The target was the anti-sigma factor antagonist.

Target sequence: MQVIESGVEDLNLAALEGRLDTATVPAVEQDLLALVKGKGLVLDLSGVRFVSSAGLRVLLKAAKAARAGGSGFAACGLQPAVHEVFEIGGFLQIIPTFATRGEAIAALR

Starting antibody Fv, numbered sequentially along each chain: VH: QVQLVQSGAEVKKPGSSVKVSCKASGGFDPYYGISWVRQAPGQGLEWMGGIDFFLEELNYAQKFQGRVTITADESTSTAYMELSSLRSEDTAVYYCARVLSLGYKFDFWGQGTLVTVSS VL: DIVMTQSPDSLAVSLGERATINCKSSQSLLYKYNGKNGLAWYQQKPGQPPKLLIYWADKRESGVPDRFSGSGSGTDFTLTISSLQAEDVAVYYCQQIYDELITFGQGTKVEIK

All structures and outcomes here were predicted by a structural model and, though plausible, have not been checked by experiment.

## Step 1: heavy L55S/Y104R

With heavy L55S/Y104R, the modelled interaction got much weaker than in the starting design. Heavy L55, in CDR-H2, had only grazed target R57, L60 and K61, while heavy Y104, in CDR-H3, had rested against target Q93 and I94. The variant could not be placed reliably on the target, so neither change could be singled out. The starting sequence remained the working design.

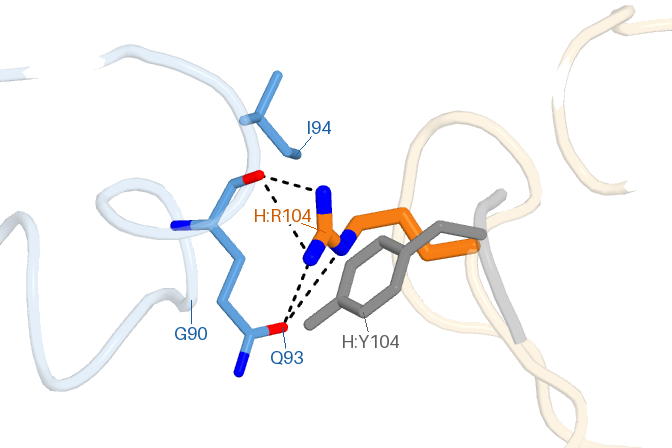
Heavy Y104R is shown near target G90, Q93 and I94, with the old side chain in gray, the new one in orange and target residues in blue. Here and below, any dashes link polar atoms that lie close in one sampled model; the discussion ignores those that don't recur across predictions.

## Step 2: heavy Y31N/L102S

Heavy Y31N/L102S made the antibody far less likely to bind, by the model, and was dropped. Heavy Y31, in CDR-H1, had lain against target L56, G89 and F91. Heavy L102, in CDR-H3, had nestled among target L60, A63, K64, R67 and I94, with its backbone hydrogen-bonded to that arginine. No dependable arrangement emerged for the variant. Serine was plausibly too small and polar to replace the leucine, although the paired changes left this uncertain.

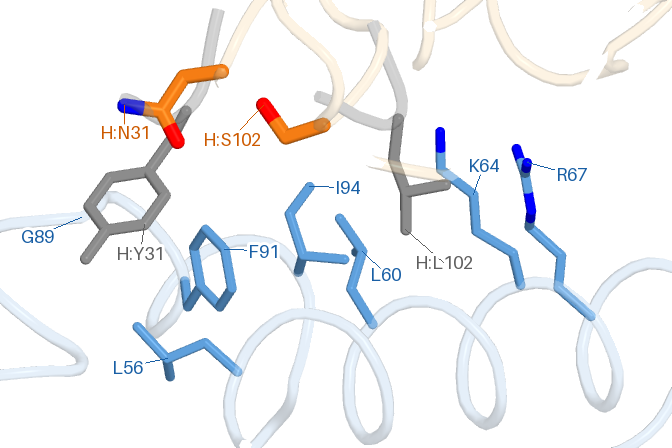
Heavy Y31N/L102S is shown with target L56, L60, K64, R67, F91 and I94.

## Step 3: heavy S101T/Y104L

The modelled interface deteriorated with heavy S101T/Y104L, both in CDR-H3. Threonine settled against target L60, which serine had only brushed. Leucine kept the tyrosine's contact with target I94 but not with Q93. Nearby, heavy L102 lost target I94, while the backbone of light I97 gained a hydrogen bond to target R67. Disturbed packing around heavy L102 may have outweighed the gains, and neither change was kept.

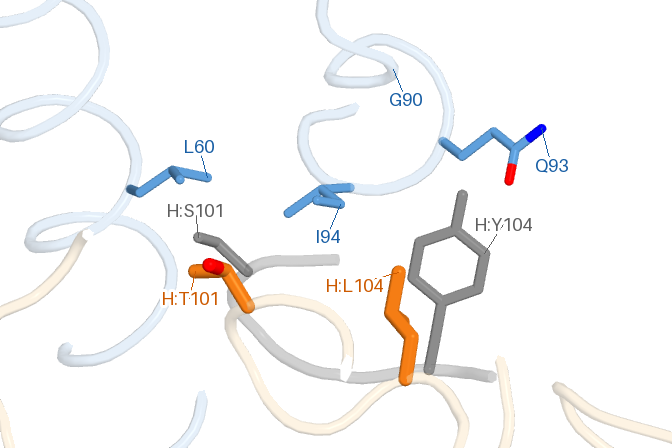
Heavy S101T/Y104L appears beside target L60, G90, Q93 and I94.

## Step 4: light Y33T/E100F

Light Y33T/E100F weakened the modelled interaction and was set aside. Light Y33, in CDR-L1, had contacted target A66, R67 and G72 and hydrogen-bonded to the backbone of target I94. The shorter threonine touched target G72 and F73 and made no such bond, probably because its hydroxyl could not reach as far. In CDR-L3, light F100 lay against target K64 and R67, where glutamate had scarcely met the lysine, but this added packing did not rescue the pair.

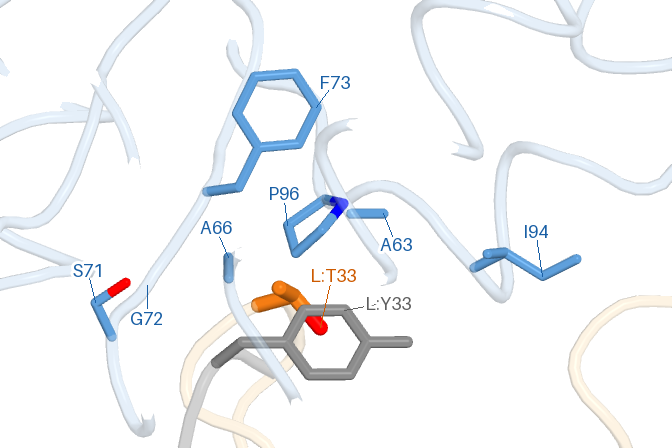
Light Y33T is drawn with target A66, G72, F73 and I94.

## Step 5: heavy F54H and light K32E

Heavy F54H with light K32E left the modelled interaction about as strong as before. Heavy F54, in CDR-H2, had covered target S53, L56, R57, L60 and F91. Histidine retained target L56, R57 and L60 and added a hydrogen bond to the arginine's backbone. Light position 32 touched target G70 with either charge, and light Y33 picked up packing against target I94. Both changed sites seemed tolerant, but the working design stayed as it was.

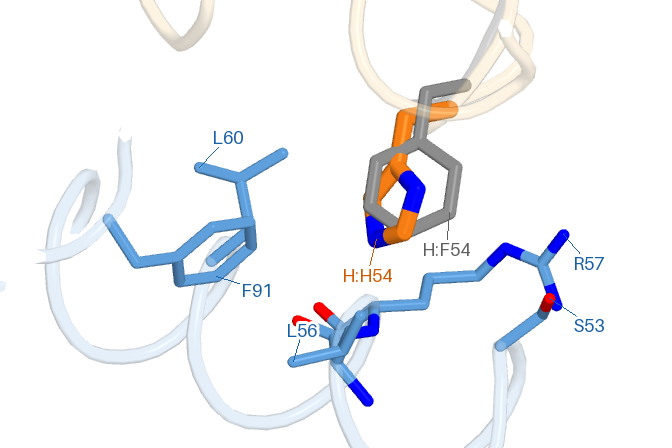
Heavy F54H is shown against target S53, L56, R57, L60 and F91.

## Step 6: heavy E57P/L102R

After heavy E57P/L102R, the model rated binding far less likely, and the pair was rejected. Heavy E57, in CDR-H2, had formed a salt bridge with target K64, which proline cannot make. Arginine put a positive charge at heavy 102, whose leucine had sat among hydrophobic groups and beside the positive target K64 and R67. Either change could have hurt, but with no trustworthy structure of the variant complex, this was chemical inference alone.

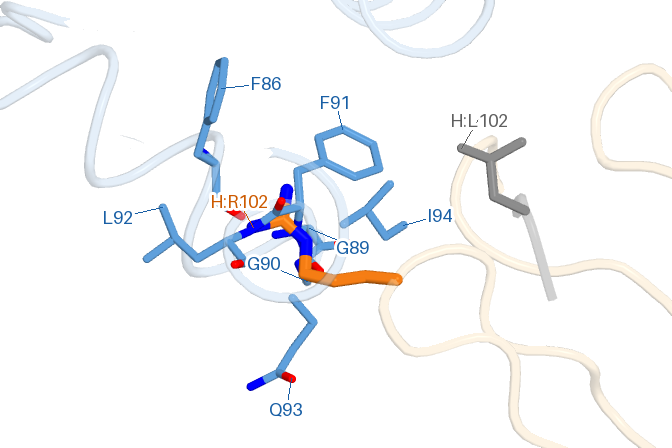
Heavy L102R, overlaid on the earlier design's pose, is shown with target F86, F91, L92, Q93 and I94.

## Step 7: heavy G103N and light W56F

The modelled interface held roughly steady under heavy G103N and light W56F. In CDR-H3, asparagine brushed target Q93 and I94, where glycine had made no lasting contact. In CDR-L2, phenylalanine met target Q93 more fully than tryptophan had. Light Y33 gained contacts, but heavy Y104 left target Q93 and I94, and light K32 left target G70. Gains and losses apparently cancelled, and the changes were not carried forward.

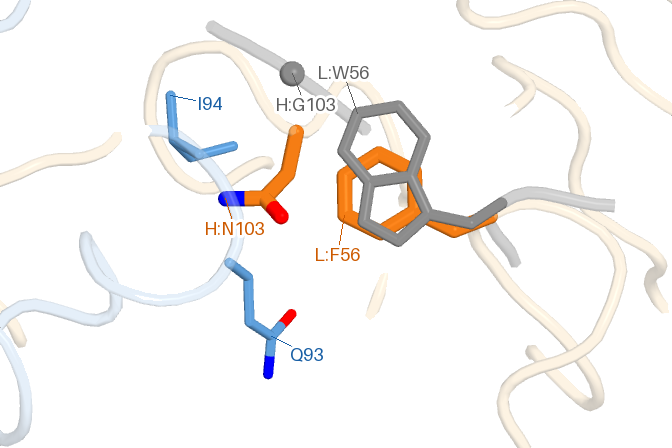
Heavy G103N and light W56F appear next to target Q93 and I94.

## Step 8: heavy L102D/G103Y

Heavy L102D/G103Y caused a large deterioration of the modelled interface and was discarded. It replaced the well-packed leucine with a short, charged side chain and the neighbouring glycine with a bulky ring. The model found no convincing way to seat this variant. Loss of hydrophobic contact with target L60, A63 and I94 was one reasonable explanation, and crowding of the loop was another.

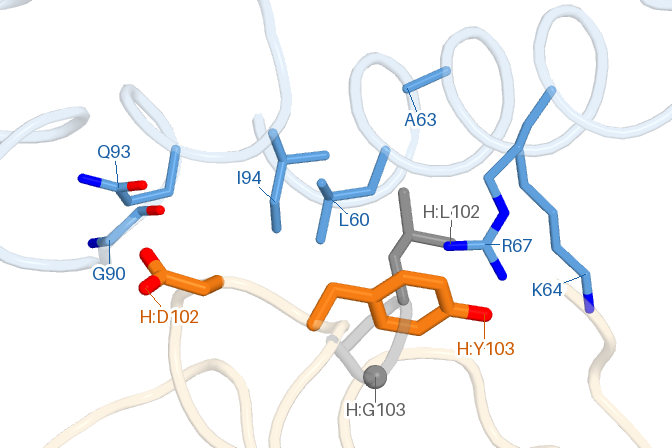
Heavy L102D/G103Y, superimposed on the earlier design's pose, is drawn with target L60, A63, K64, R67, Q93 and I94.

## Step 9: heavy Y31N and light Y33F

Combining heavy Y31N with light Y33F made the modelled interaction much weaker. Heavy N31 lost the tyrosine's contacts with target L56 and F91 and only skimmed G89. Light F33 lay against target R67 and I94 but, lacking a hydroxyl, could not hydrogen-bond to the latter's backbone. Step 4 had lost the same bond, which suggested that it mattered, though neither step isolated it. The working design was unchanged.

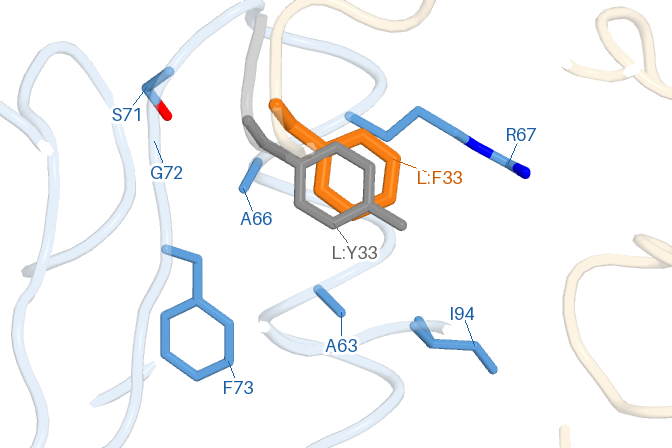
Light Y33F is shown among target A66, R67, G72 and I94.

## Step 10: light Y31L

With light Y31L alone, the modelled interaction got stronger, and the change entered the working design. This CDR-L1 tyrosine had both leaned on target R67 and hydrogen-bonded to it. Leucine kept only the packing, and the arginine gained a hydrogen bond with the backbone of light I97 in CDR-L3. The smaller, nonpolar side chain may have supported the arginine's hydrocarbon stem while freeing its charged tip to reach a different partner.

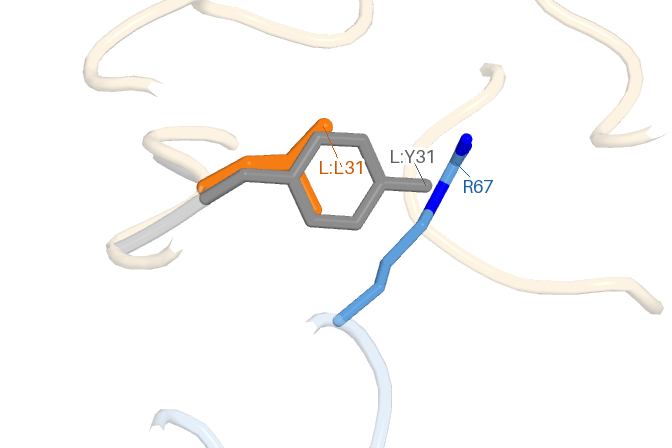
Light Y31L is pictured beside target R67.

## Step 11: heavy E57T and light K59H

Heavy E57T with light K59H was about as likely to bind, by the model, as the new working design, and was not adopted. Threonine gave up the salt bridge to target K64, and histidine, in CDR-L2, lost a faint contact with target Q93. Heavy F54 also slipped off target F91, and heavy L102 off target L60. The salt bridge thus appeared dispensable, as ion pairs often are when water competes for them.

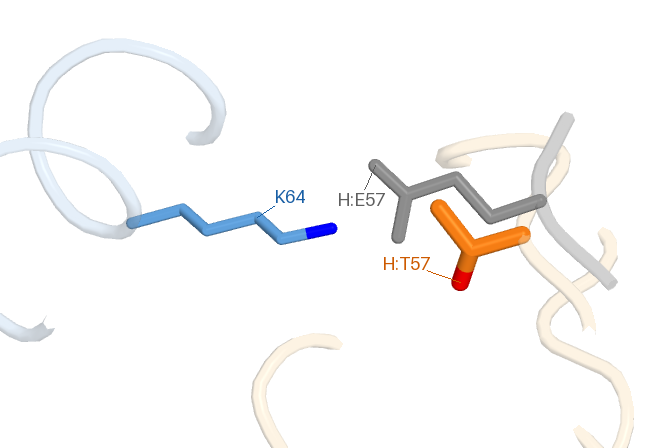
Heavy E57T is drawn next to target K64.

## Step 12: heavy Y31E and light Y33T

The modelled interface deteriorated sharply with heavy Y31E and light Y33T, so both were dropped. Glutamate still met target G89 and F91 but lost L56, and it placed a charge against a nonpolar patch. Threonine kept target A66 and R67 but again lacked the bond to the backbone of target I94. Heavy F54 and Y104 also shed contacts. The charge, the missing bond or both could have been responsible.

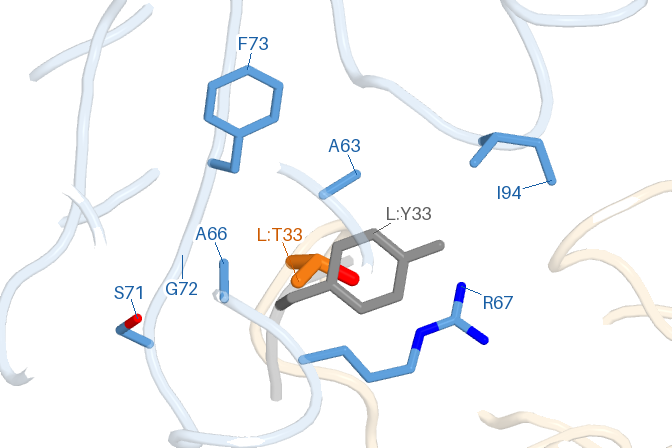
Light Y33T appears with target A66, R67, G72 and I94.

## Step 13: heavy L102D

On its own, heavy L102D made the design far less likely to bind, by the model. Aspartate preserved the backbone hydrogen bond to target R67 and contact with I94, but lost target L60, A63 and K64. The disturbance spread: heavy Y104 left target Q93 and I94, and light Y33 lost its bond to the target backbone. This isolated change pointed to a need for hydrophobic bulk, since a carboxylate is costly to pull out of water. The working design kept its leucine.

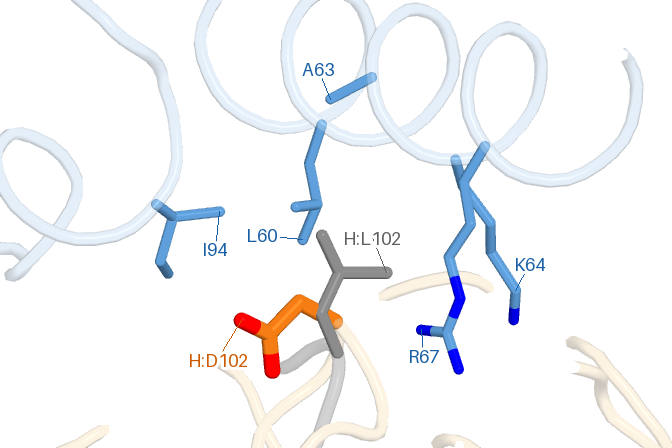
Heavy L102D is shown amid target L60, A63, K64, R67 and I94.

## Step 14: heavy F54I/K105Y

The modelled interface improved with heavy F54I/K105Y, and both changes were carried forward. Isoleucine held target L56, R57 and L60 but gave up S53, F91 and the backbone hydrogen bond to R57. Heavy position 105, in CDR-H3, had no persistent target contact before or after. Around them, heavy L55 gained target K61, heavy L100 gained target F91, and heavy Y104 moved from target Q93 and I94 to R67. The benefit may have come from this resettling of the loops, and could not be assigned to either change alone.

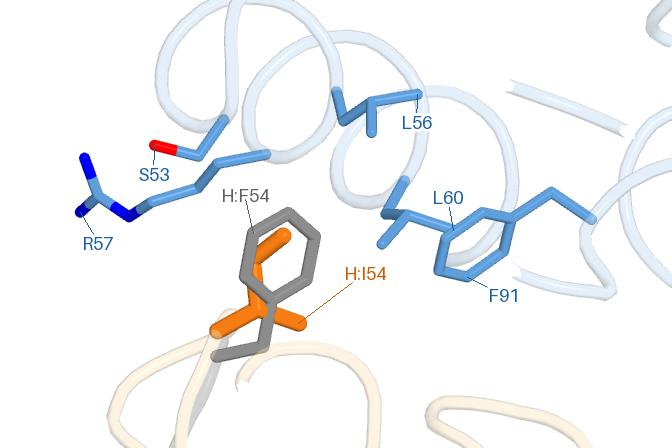
Heavy F54I is pictured against target S53, L56, R57, L60 and F91.

## Step 15: heavy G103I and light I97E

Heavy G103I with light I97E greatly weakened the modelled interaction and was rejected. Heavy I103 pressed against target Q93 and I94, and other CDR-H3 residues gained contacts too. However, light E97 lost the backbone hydrogen bond to target R67, while heavy I54, L100 and Y104 came away from target L56, F91 and R67, respectively. A branched side chain may have displaced the heavy loop, or glutamate may have unsettled the light one. The added negative charge formed no salt bridge with the arginine.

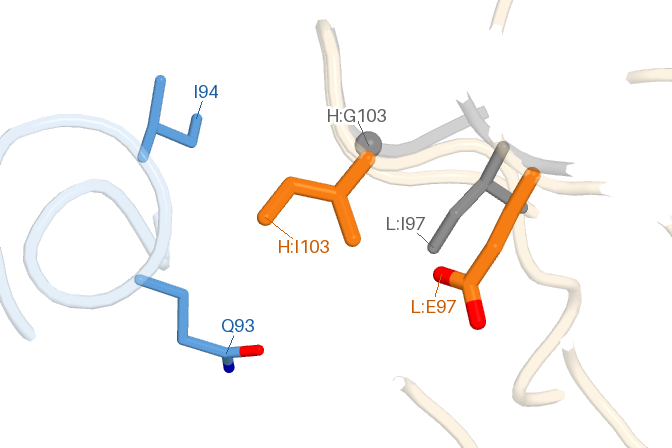
Heavy G103I and light I97E are shown with target Q93 and I94.

## Step 16: heavy Y31L and light Y33W

By the model, heavy Y31L with light Y33W was less likely to bind, and the working design stood. Leucine retained target L56 and F91 but not G89. Tryptophan covered target R67, I94 and P96, yet lost A66 and the tyrosine's hydrogen bonds to R67 and the I94 backbone. Heavy Y104 and light L31 also parted from target R67. Despite new packing elsewhere, the larger ring seemed a poor substitute for tyrosine, though the heavy change may have contributed.

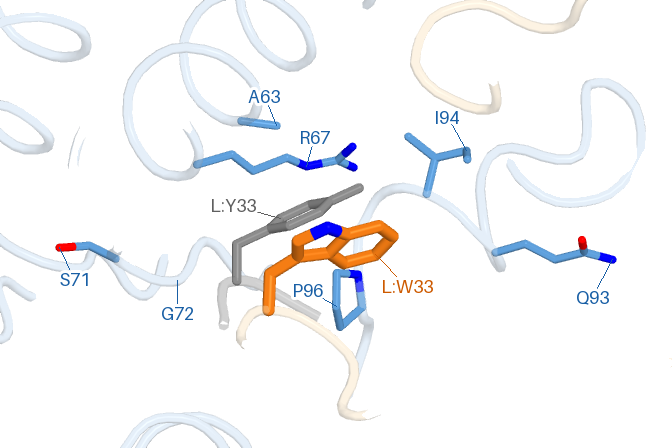
Light Y33W is drawn among target R67, G72, I94 and P96.

## Step 17: heavy Y31N/G103A

Heavy Y31N/G103A strengthened the modelled interaction and joined the working design. Asparagine kept target F91 while giving up L56 and G89. Alanine lightly touched target R67 and I94, where glycine had grazed only the latter. Heavy Y105 and light W56 gained hydrogen bonds to target Q93, although heavy L100 lost target I94. A small shift of CDR-H3 may have favored those bonds. Heavy Y31N had also featured in steps 2 and 9, so those setbacks probably reflected its partner changes or the earlier background.

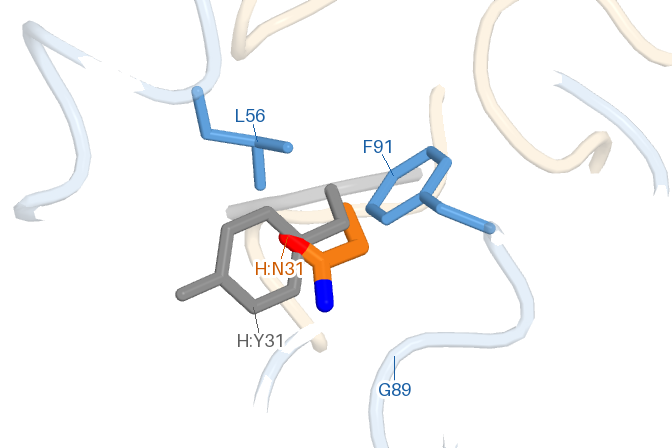
Heavy Y31N appears beside target L56, G89 and F91.

## The resulting design

The best design overall came from step 17 and carried heavy Y31N/F54I/G103A/K105Y and light Y31L. Its modelled interaction was much stronger than that of the start, and its interface was predicted with confidence.

Final sequence: VH: QVQLVQSGAEVKKPGSSVKVSCKASGGFDPNYGISWVRQAPGQGLEWMGGIDFILEELNYAQKFQGRVTITADESTSTAYMELSSLRSEDTAVYYCARVLSLAYYFDFWGQGTLVTVSS VL: DIVMTQSPDSLAVSLGERATINCKSSQSLLLKYNGKNGLAWYQQKPGQPPKLLIYWADKRESGVPDRFSGSGSGTDFTLTISSLQAEDVAVYYCQQIYDELITFGQGTKVEIK

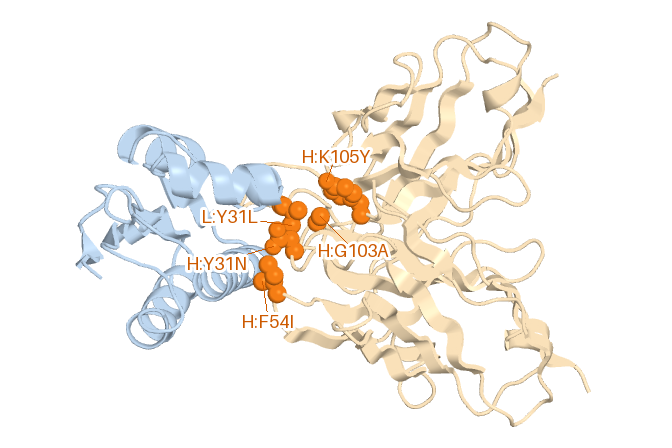
The whole final complex is shown with the target in pale blue, the binder in pale orange and the side chains that differ from the start as orange spheres.

## What the predictions favored

The clearest preference was for a hydrophobic side chain, here leucine, at heavy 102, seated among target L60, A63, K64 and I94. The predictions also favored tyrosine at light 33, where it hydrogen-bonded to target R67 and the I94 backbone. Every replacement there fared worse, though always alongside another change.

Target R67 was a hub, flanked by light L31 and heavy Y104 and held by the backbones of heavy L102, light I97 and light Y98. At light 31, leucine suited it better than tyrosine. Aliphatic heavy I54 and L55 covered the target helix from L56 to K61, while heavy N31, L100 and S101 gathered around target F91. Heavy Y105 and light W56 offered hydrogen bonds to target Q93. Acidic heavy E56 and E57 paired with target R57 and K64, although the latter bridge seemed optional.

The predictions argued against polar or charged residues at heavy 102 and against giving up the tyrosine at light 33. More tentatively, they favored keeping heavy 103 small: glycine, alanine and asparagine were accommodated, whereas isoleucine and tyrosine appeared only in variants predicted to bind much more weakly.